# Fitting a minibinder to a DUF600 protein

The surface covered here belongs to a DUF600 family protein from Thermomonosporaceae. It runs from a helix, along an exposed strand edge, and across a sheet and its loops. A 77-residue minibinder wraps around it.

Target sequence: MSEQLNPADQNRLLEEMTLVLVHSLPAAWQECVVVHRSVGSHGETLGQVRKVSGPGLPSLWTPPPALGELFARLRSGMYADGLGTWFSAKFRLTYPFSYQVEYDRENEPKWASPPPPDAYAEELRLHPRGAENVPDWLREKQQPSGGQ

Starting binder: DLRRFIRSLEGEHRETPLPKGHMIVTFTPTPEDQRKLAAMLEELDAWKRANGLDYVPPYVNEDPDLDLEFDDDRRRR

Structure prediction before any mutation:
Amino acid sequence: MSEQLNPADQNRLLEEMTLVLVHSLPAAWQECVVVHRSVGSHGETLGQVRKVSGPGLPSLWTPPPALGELFARLRSGMYADGLGTWFSAKFRLTYPFSYQVEYDRENEPKWASPPPPDAYAEELRLHPRGAENVPDWLREKQQPSGGQ
Amino acid sequence: DLRRFIRSLEGEHRETPLPKGHMIVTFTPTPEDQRKLAAMLEELDAWKRANGLDYVPPYVNEDPDLDLEFDDDRRRR
């Protein structure tokens, strides 16, 4: 059964993500970026926050596990038959509640934690694409390789 | 509570398809809802400070997607 989400359901998940963020971000947050990267069952979620202060530097911030779970649900629900789903999403939250999310359905994520080799073939099993819609990096990496 | 208020927010949603399989979705609440949210979040921030949830150590970021560093590059544009 398809678990596809219509745009209203996608927006409800994005609202739930912002609720998780506003509760878990440190006091005086001003802006937050969260990136979620996934292929197959492999996923990583990384975050960064800037607080209200003078010319301060942003800090790394570890998103709570619930945020990664919401991204995974969103990723699954955004699968489109023959087109797959996105590989990375960058979520930007600006105080008090403005958000922007950018999805990338084509480029290989800039992994902080590289996936295991079998995750690439798993991706095509979980989220099938027509051959013309499989990016070159995914096509190459899902092939079993004796030397690689 | 905050959950109920967030579900009732009014504002502008926008979807912008971009080349090469990118898409951007944005939401901006109305100015009135932003003011109400700020008041609620200020109360939450006071609770966070009282409970020690207000510190994050500085860190040099090497992840290309975590782009909240200083705007020197953005100012040059």

All structures and outcomes here are computed predictions, unverified by measurement. Each round edits the baseline, the best binder so far, and edits carry forward only when they improve on it.

## The strand edge and neighbouring helices

Round 1. Binder V25 and F27 form backbone hydrogen bonds with target V101 and Y99, and F27 also touches target F97. Would V25D+F27Y be worth keeping?

Result: No, predicted binding declines. The backbone bonds survive, but the side-chain contacts with target V101 and F97 disappear. A likely cost is placing charged aspartate against a nonpolar patch.

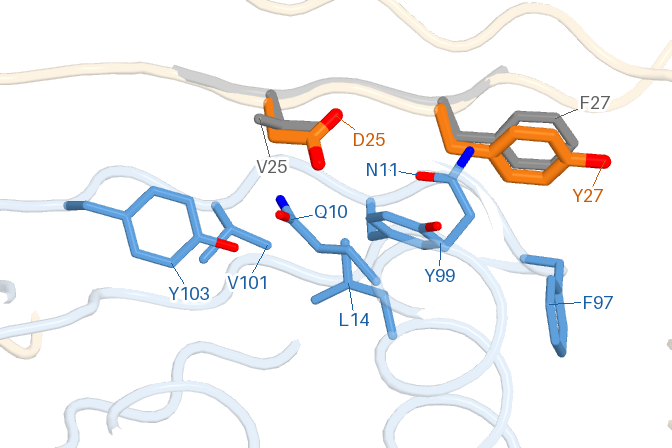
V25D+F27Y near target F97, Y99 and V101, with old side chains gray, new ones orange and target residues blue. Dashes in these pictures mark polar contacts in a single prediction; some don't hold up in repeat predictions, and the text doesn't count them.

Round 2. Binder I24 rests on target Q100 and E102, and helical L41 on target V22, Y95 and P96. Is I24M+L41V a favourable change?

Result: Neutral, by prediction. Methionine keeps only target Q100, while valine touches target W29 and Y95. Both replacements are hydrophobic, which may let the packing rearrange at little cost.

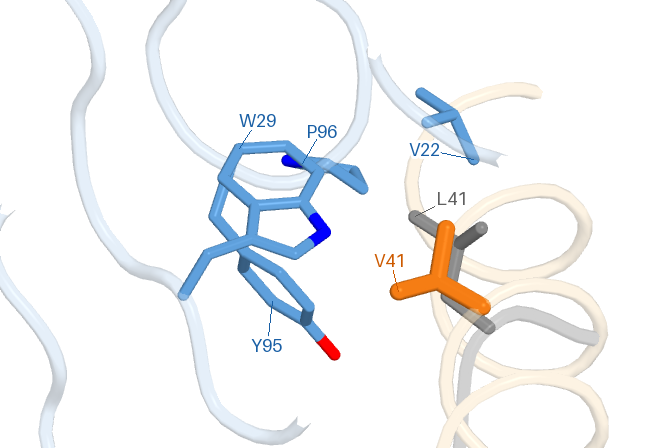
L41V among target V22, W29, Y95 and P96.

Round 3. Binder L2 touches target L19, while loop residues L9 and L53 meet target F97 and the A27 backbone, respectively. Is binding worse or better with L2V+L9Q+L53M?

Result: Worse, in the model. Those contacts persist, with valine adding target H23 and methionine target S24, so the contacts offer no clear explanation. Polar glutamine may suit the phenylalanine ring less well than leucine.

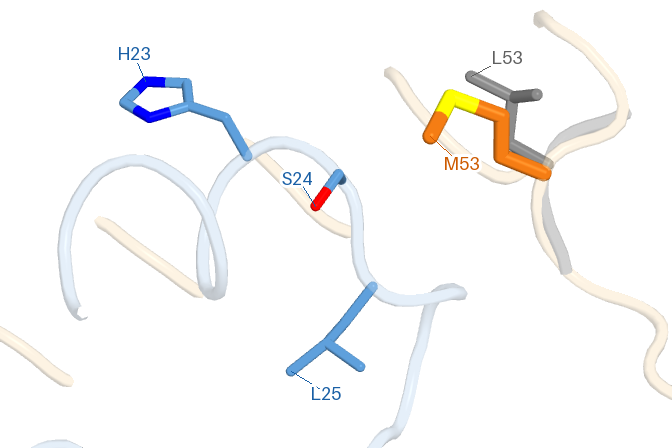
L53M beside target H23, S24 and L25.

Round 4. Binder F27 lies against target F97 and Y99, while E69, in the long loop, only grazes target R50 and P58. Is F27L+E69R worth adopting?

Result: No, computed binding falls. Leucine retains the same partners, and the arginine's backbone bonds to target R50. Losing an aromatic ring could hurt, as could putting positive charge near R50.

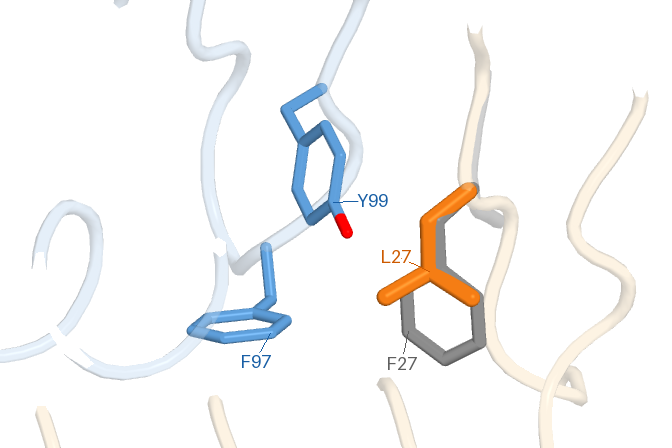
F27L against target F97 and Y99.

Round 5. Binder H13, on the first strand, hydrogen-bonds to target Y99. Binder V25 contacts target V101, and helical A38 meets target Y95. Does H13R+V25A+A38D favour binding?

Result: The predicted effect is neutral. Arginine adds a salt bridge to target E15 and aspartate another hydrogen bond to target Y95, while alanine keeps only its backbone pairing. Gains and losses may cancel.

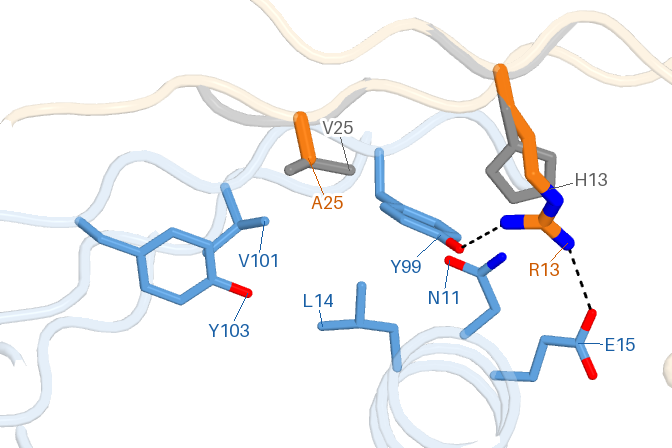
V25A and H13R with target N11, E15, Y99 and V101.

## The sheet face and the paired strand

Round 6. Binder L68 nestles into the target sheet around V33, Q48 and V49. Binder L41 touches target V22, Y95 and P96, while binder E15 has no lasting partner. Is binding worse or better with E15F+L41N+L68K?

Result: Neither, as modelled. Phenylalanine and lysine make no stable contact, and asparagine keeps only target Y95. Fresh contacts nearby, including binder L66 against target V35, may compensate.

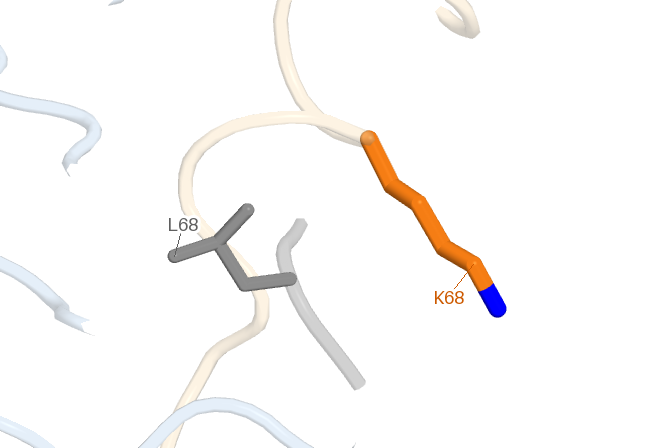
L68K, with the old binder laid onto the new pose and no target residue close enough to draw.

Round 7. Binder I24 touches target Q100 and E102, helical Q34 touches target P96, and loop residue Y55 brushes target K51. Would I24V+Q34F+Y55V be worth keeping?

Result: No, binding is expected to weaken. The edited positions keep their partners, but packing is lost between binder V25 and target V101, and between binder A38 and target Y95. No single edit can be blamed.

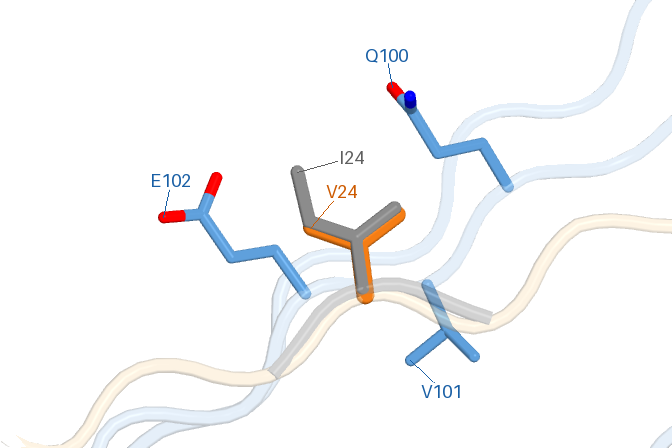
I24V beside target Q100, V101 and E102.

Round 8. Binder I6, in the first helix, touches target E15, L19 and F97. Binder F27 lies on target F97 and Y99, and the backbone of binder P57 bonds to target S59. Is I6V+F27Y+P57N favourable?

Result: Yes, predicted binding improves, and this becomes the baseline. Valine keeps the same partners, tyrosine holds target Y99 but leaves F97, and asparagine settles against target L60. Credit cannot be divided, though F27Y's presence here points to V25D as the likelier problem in round 1.

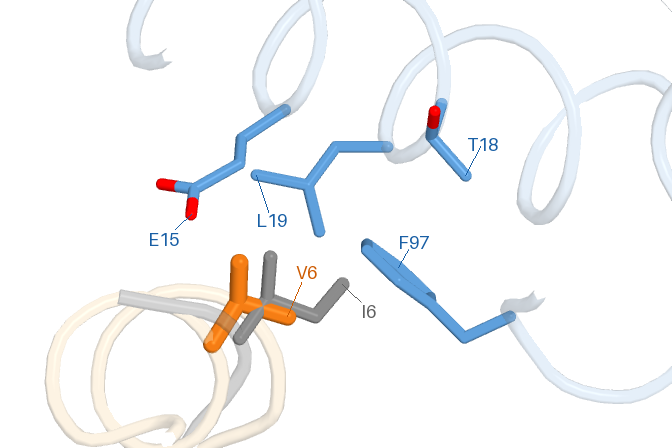
I6V facing target E15, T18, L19 and F97.

## Around the target's Y95 loop and sheet

Round 9. Binder A38 touches target Y95 and bonds to it through the backbone, while the backbone of binder D54 bonds to target K51. Is binding worse or better with A38D+D54V?

Result: Neither; the prediction barely moves. The new aspartate trades packing for another hydrogen bond to target Y95. Valine preserves the bond to target K51, plausibly because it needs no particular side chain.

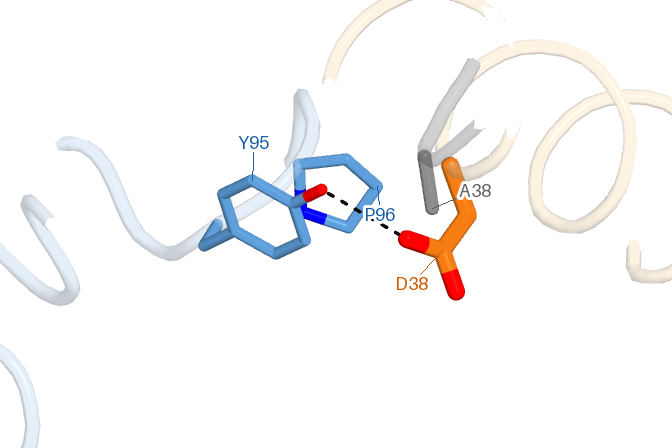
A38D next to target Y95 and P96.

Round 10. Along the paired strand, binder H22 meets target E102 and D104, I24 meets target Q100 and E102, and V25 meets target V101 and Y103. Is H22N+I24L+V25D worth adopting?

Result: No, predicted binding is far worse, and the binder can no longer be placed reliably. Burying aspartate's charge may disrupt the strand pairing, though the other edits could contribute.

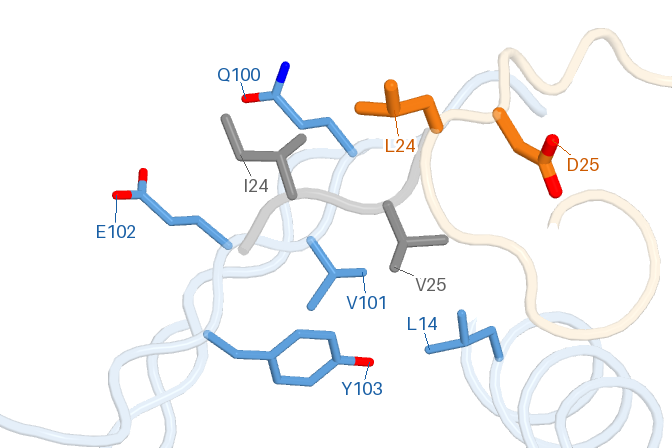
V25D and I24L laid onto the earlier design's pose, near target L14, Q100, V101, E102 and Y103.

Round 11. Binder D67 forms salt bridges with target K90 and R92, and binder L68 sits on the sheet around target V33. Both backbones bond to target Q48. Is D67A+L68M a favourable change?

Result: Neutral, in the model. The salt bridges and both backbone bonds go, while methionine fills much of leucine's site. The bridges may be worth little in competition with water, or new packing by binder L66 may offset them.

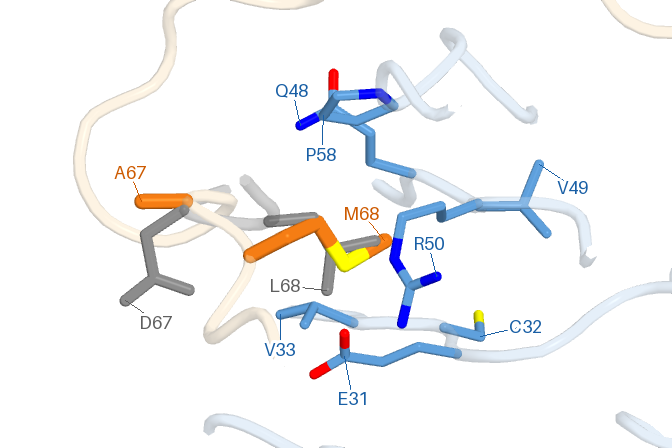
L68M and D67A by target E31, V33, Q48, V49 and P58.

Round 12. Binder H13 touches and hydrogen-bonds to target N11 and Y99, and binder Q34 leans on target P96. Is binding worse or better with H13Y+Q34R?

Result: Better, by prediction, so both edits join the baseline. Tyrosine keeps both partners, now bonding to the backbone of target N11, and arginine adds a bond to the backbone of target Y95. Longer reach may help either side chain, but neither edit is tested alone.

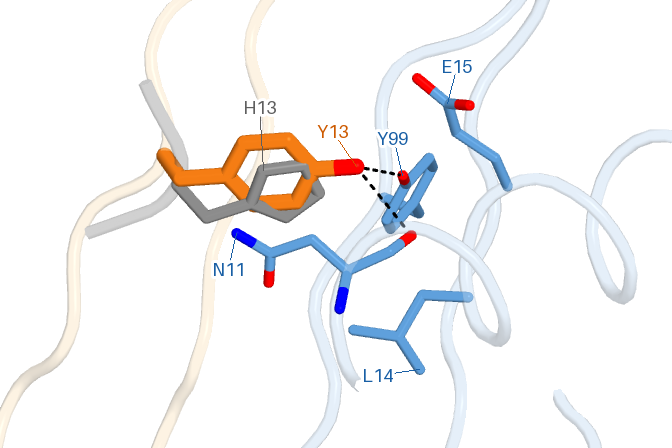
H13Y among target N11, L14, E15 and Y99.

## The target's P96–F97 patch and adjoining strand

Round 13. Binder L37, in the second helix, covers target P96 and F97, and binder Y59 pairs its backbone with target L60. Would L37N+Y59N be worth keeping?

Result: No, computed binding drops sharply. Both asparagines keep those contacts, although binder R34 loses its bond to target Y95. A polar amide probably covers this hydrophobic patch poorly, but removing the tyrosine ring may also matter.

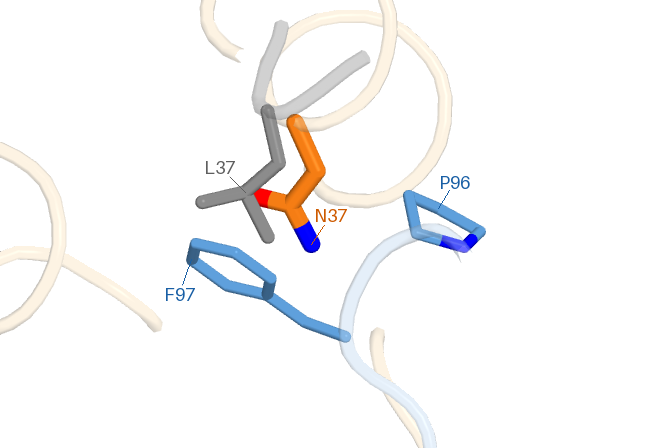
L37N against target P96 and F97.

Round 14. Binder I24 touches target Q100 and E102, V25 meets target V101 and Y103, and L53 pairs with the backbone of target A27. Does I24L+V25D+L53K favour binding?

Result: No, the prediction is strongly unfavourable, with no dependable bound arrangement. I24L+V25D is shared with round 10, suggesting that the strand edits are responsible again.

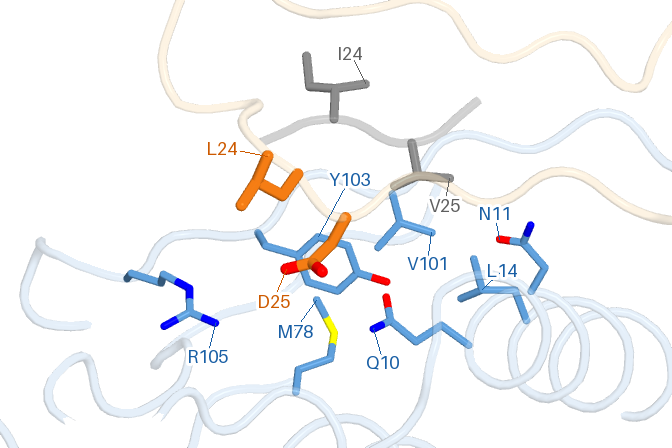
V25D and I24L laid onto the earlier design's pose, near target L14, M78, V101 and Y103.

Round 15. Binder L2 touches target L19, and P29, just past the paired strand, rests on target F97 and S98. Is binding worse or better with L2H+P29L?

Result: Far worse, as modelled. Histidine moves to target H23, leucine contacts target P96 and F97, and binder Y13 loses its hydrogen bonds. Giving up proline's rigidity or the first helix's hydrophobic contact could explain the drop.

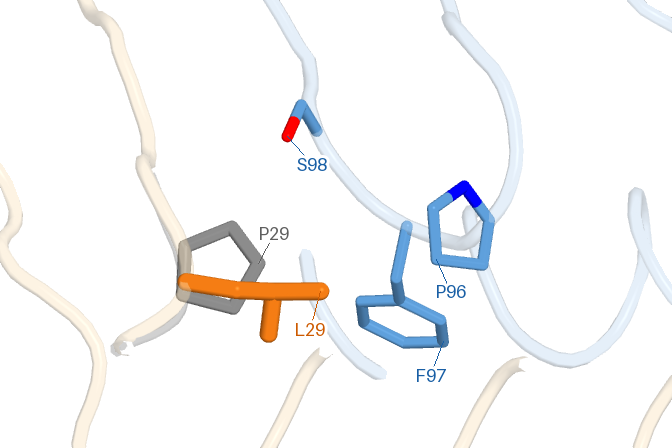
P29L beside target P96, F97 and S98.

Round 16. Binder A38 touches target P96, and the backbones of binder A38 and L53 bond to target Y95 and A27, respectively. Is A38D+L53K worth adopting?

Result: Not especially; predicted binding barely changes. Aspartate again adds a bond to target Y95 without evident benefit. Lysine keeps the backbone pairing, making it an unlikely main cause of the decline in round 14.

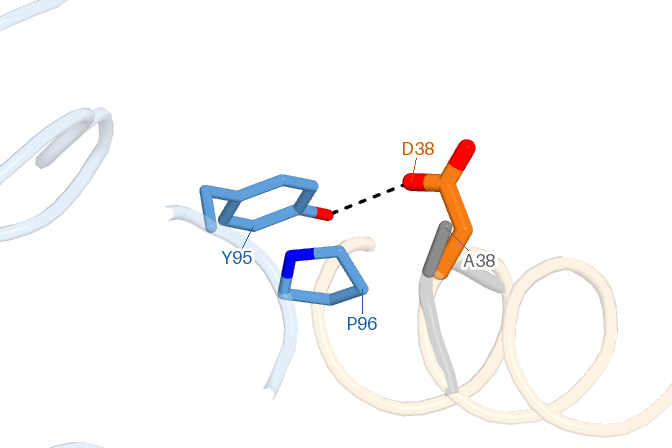
A38D alongside target Y95 and P96.

## The whole interface

The best design comes from round 12. It carries I6V+H13Y+F27Y+Q34R+P57N and is predicted to bind better than the starting binder.

Final sequence: DLRRFVRSLEGEYRETPLPKGHMIVTYTPTPEDRRKLAAMLEELDAWKRANGLDYVNPYVNEDPDLDLEFDDDRRRR

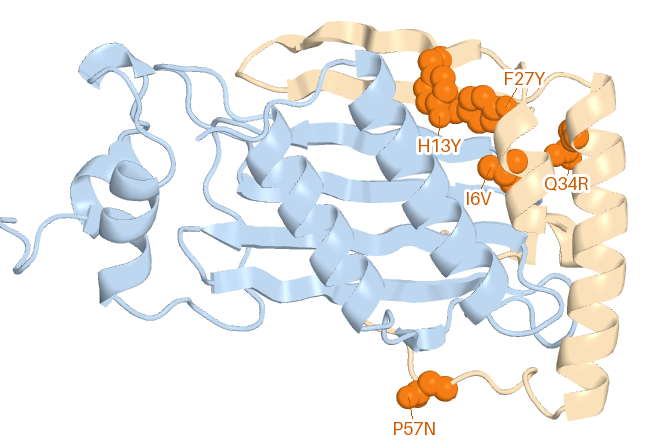
The final complex, with the target pale blue, the binder pale orange and side chains that differ from the start as orange spheres.

The predictions favour a binder whose positions 23, 25 and 27 pair backbones with target Y103, V101 and Y99. Position 25 appears to need a nonpolar side chain, and an aromatic looks safest at 27. Around target L19, P96 and F97, they favour hydrophobic cover from binder L2, V6, L9, P29 and L37. Binder Y13 and R34, favoured as a pair, add hydrogen bonds to the target backbone.

Binder positions 38, 41, 54, 67 and 68 look more forgiving, and extra polar contacts alone do not guarantee a predicted gain. Because every edit comes with others, these preferences remain inferences. The clearest thing to avoid is aspartate at binder position 25, followed by polar replacements for L2 or L37 and the loss of P29.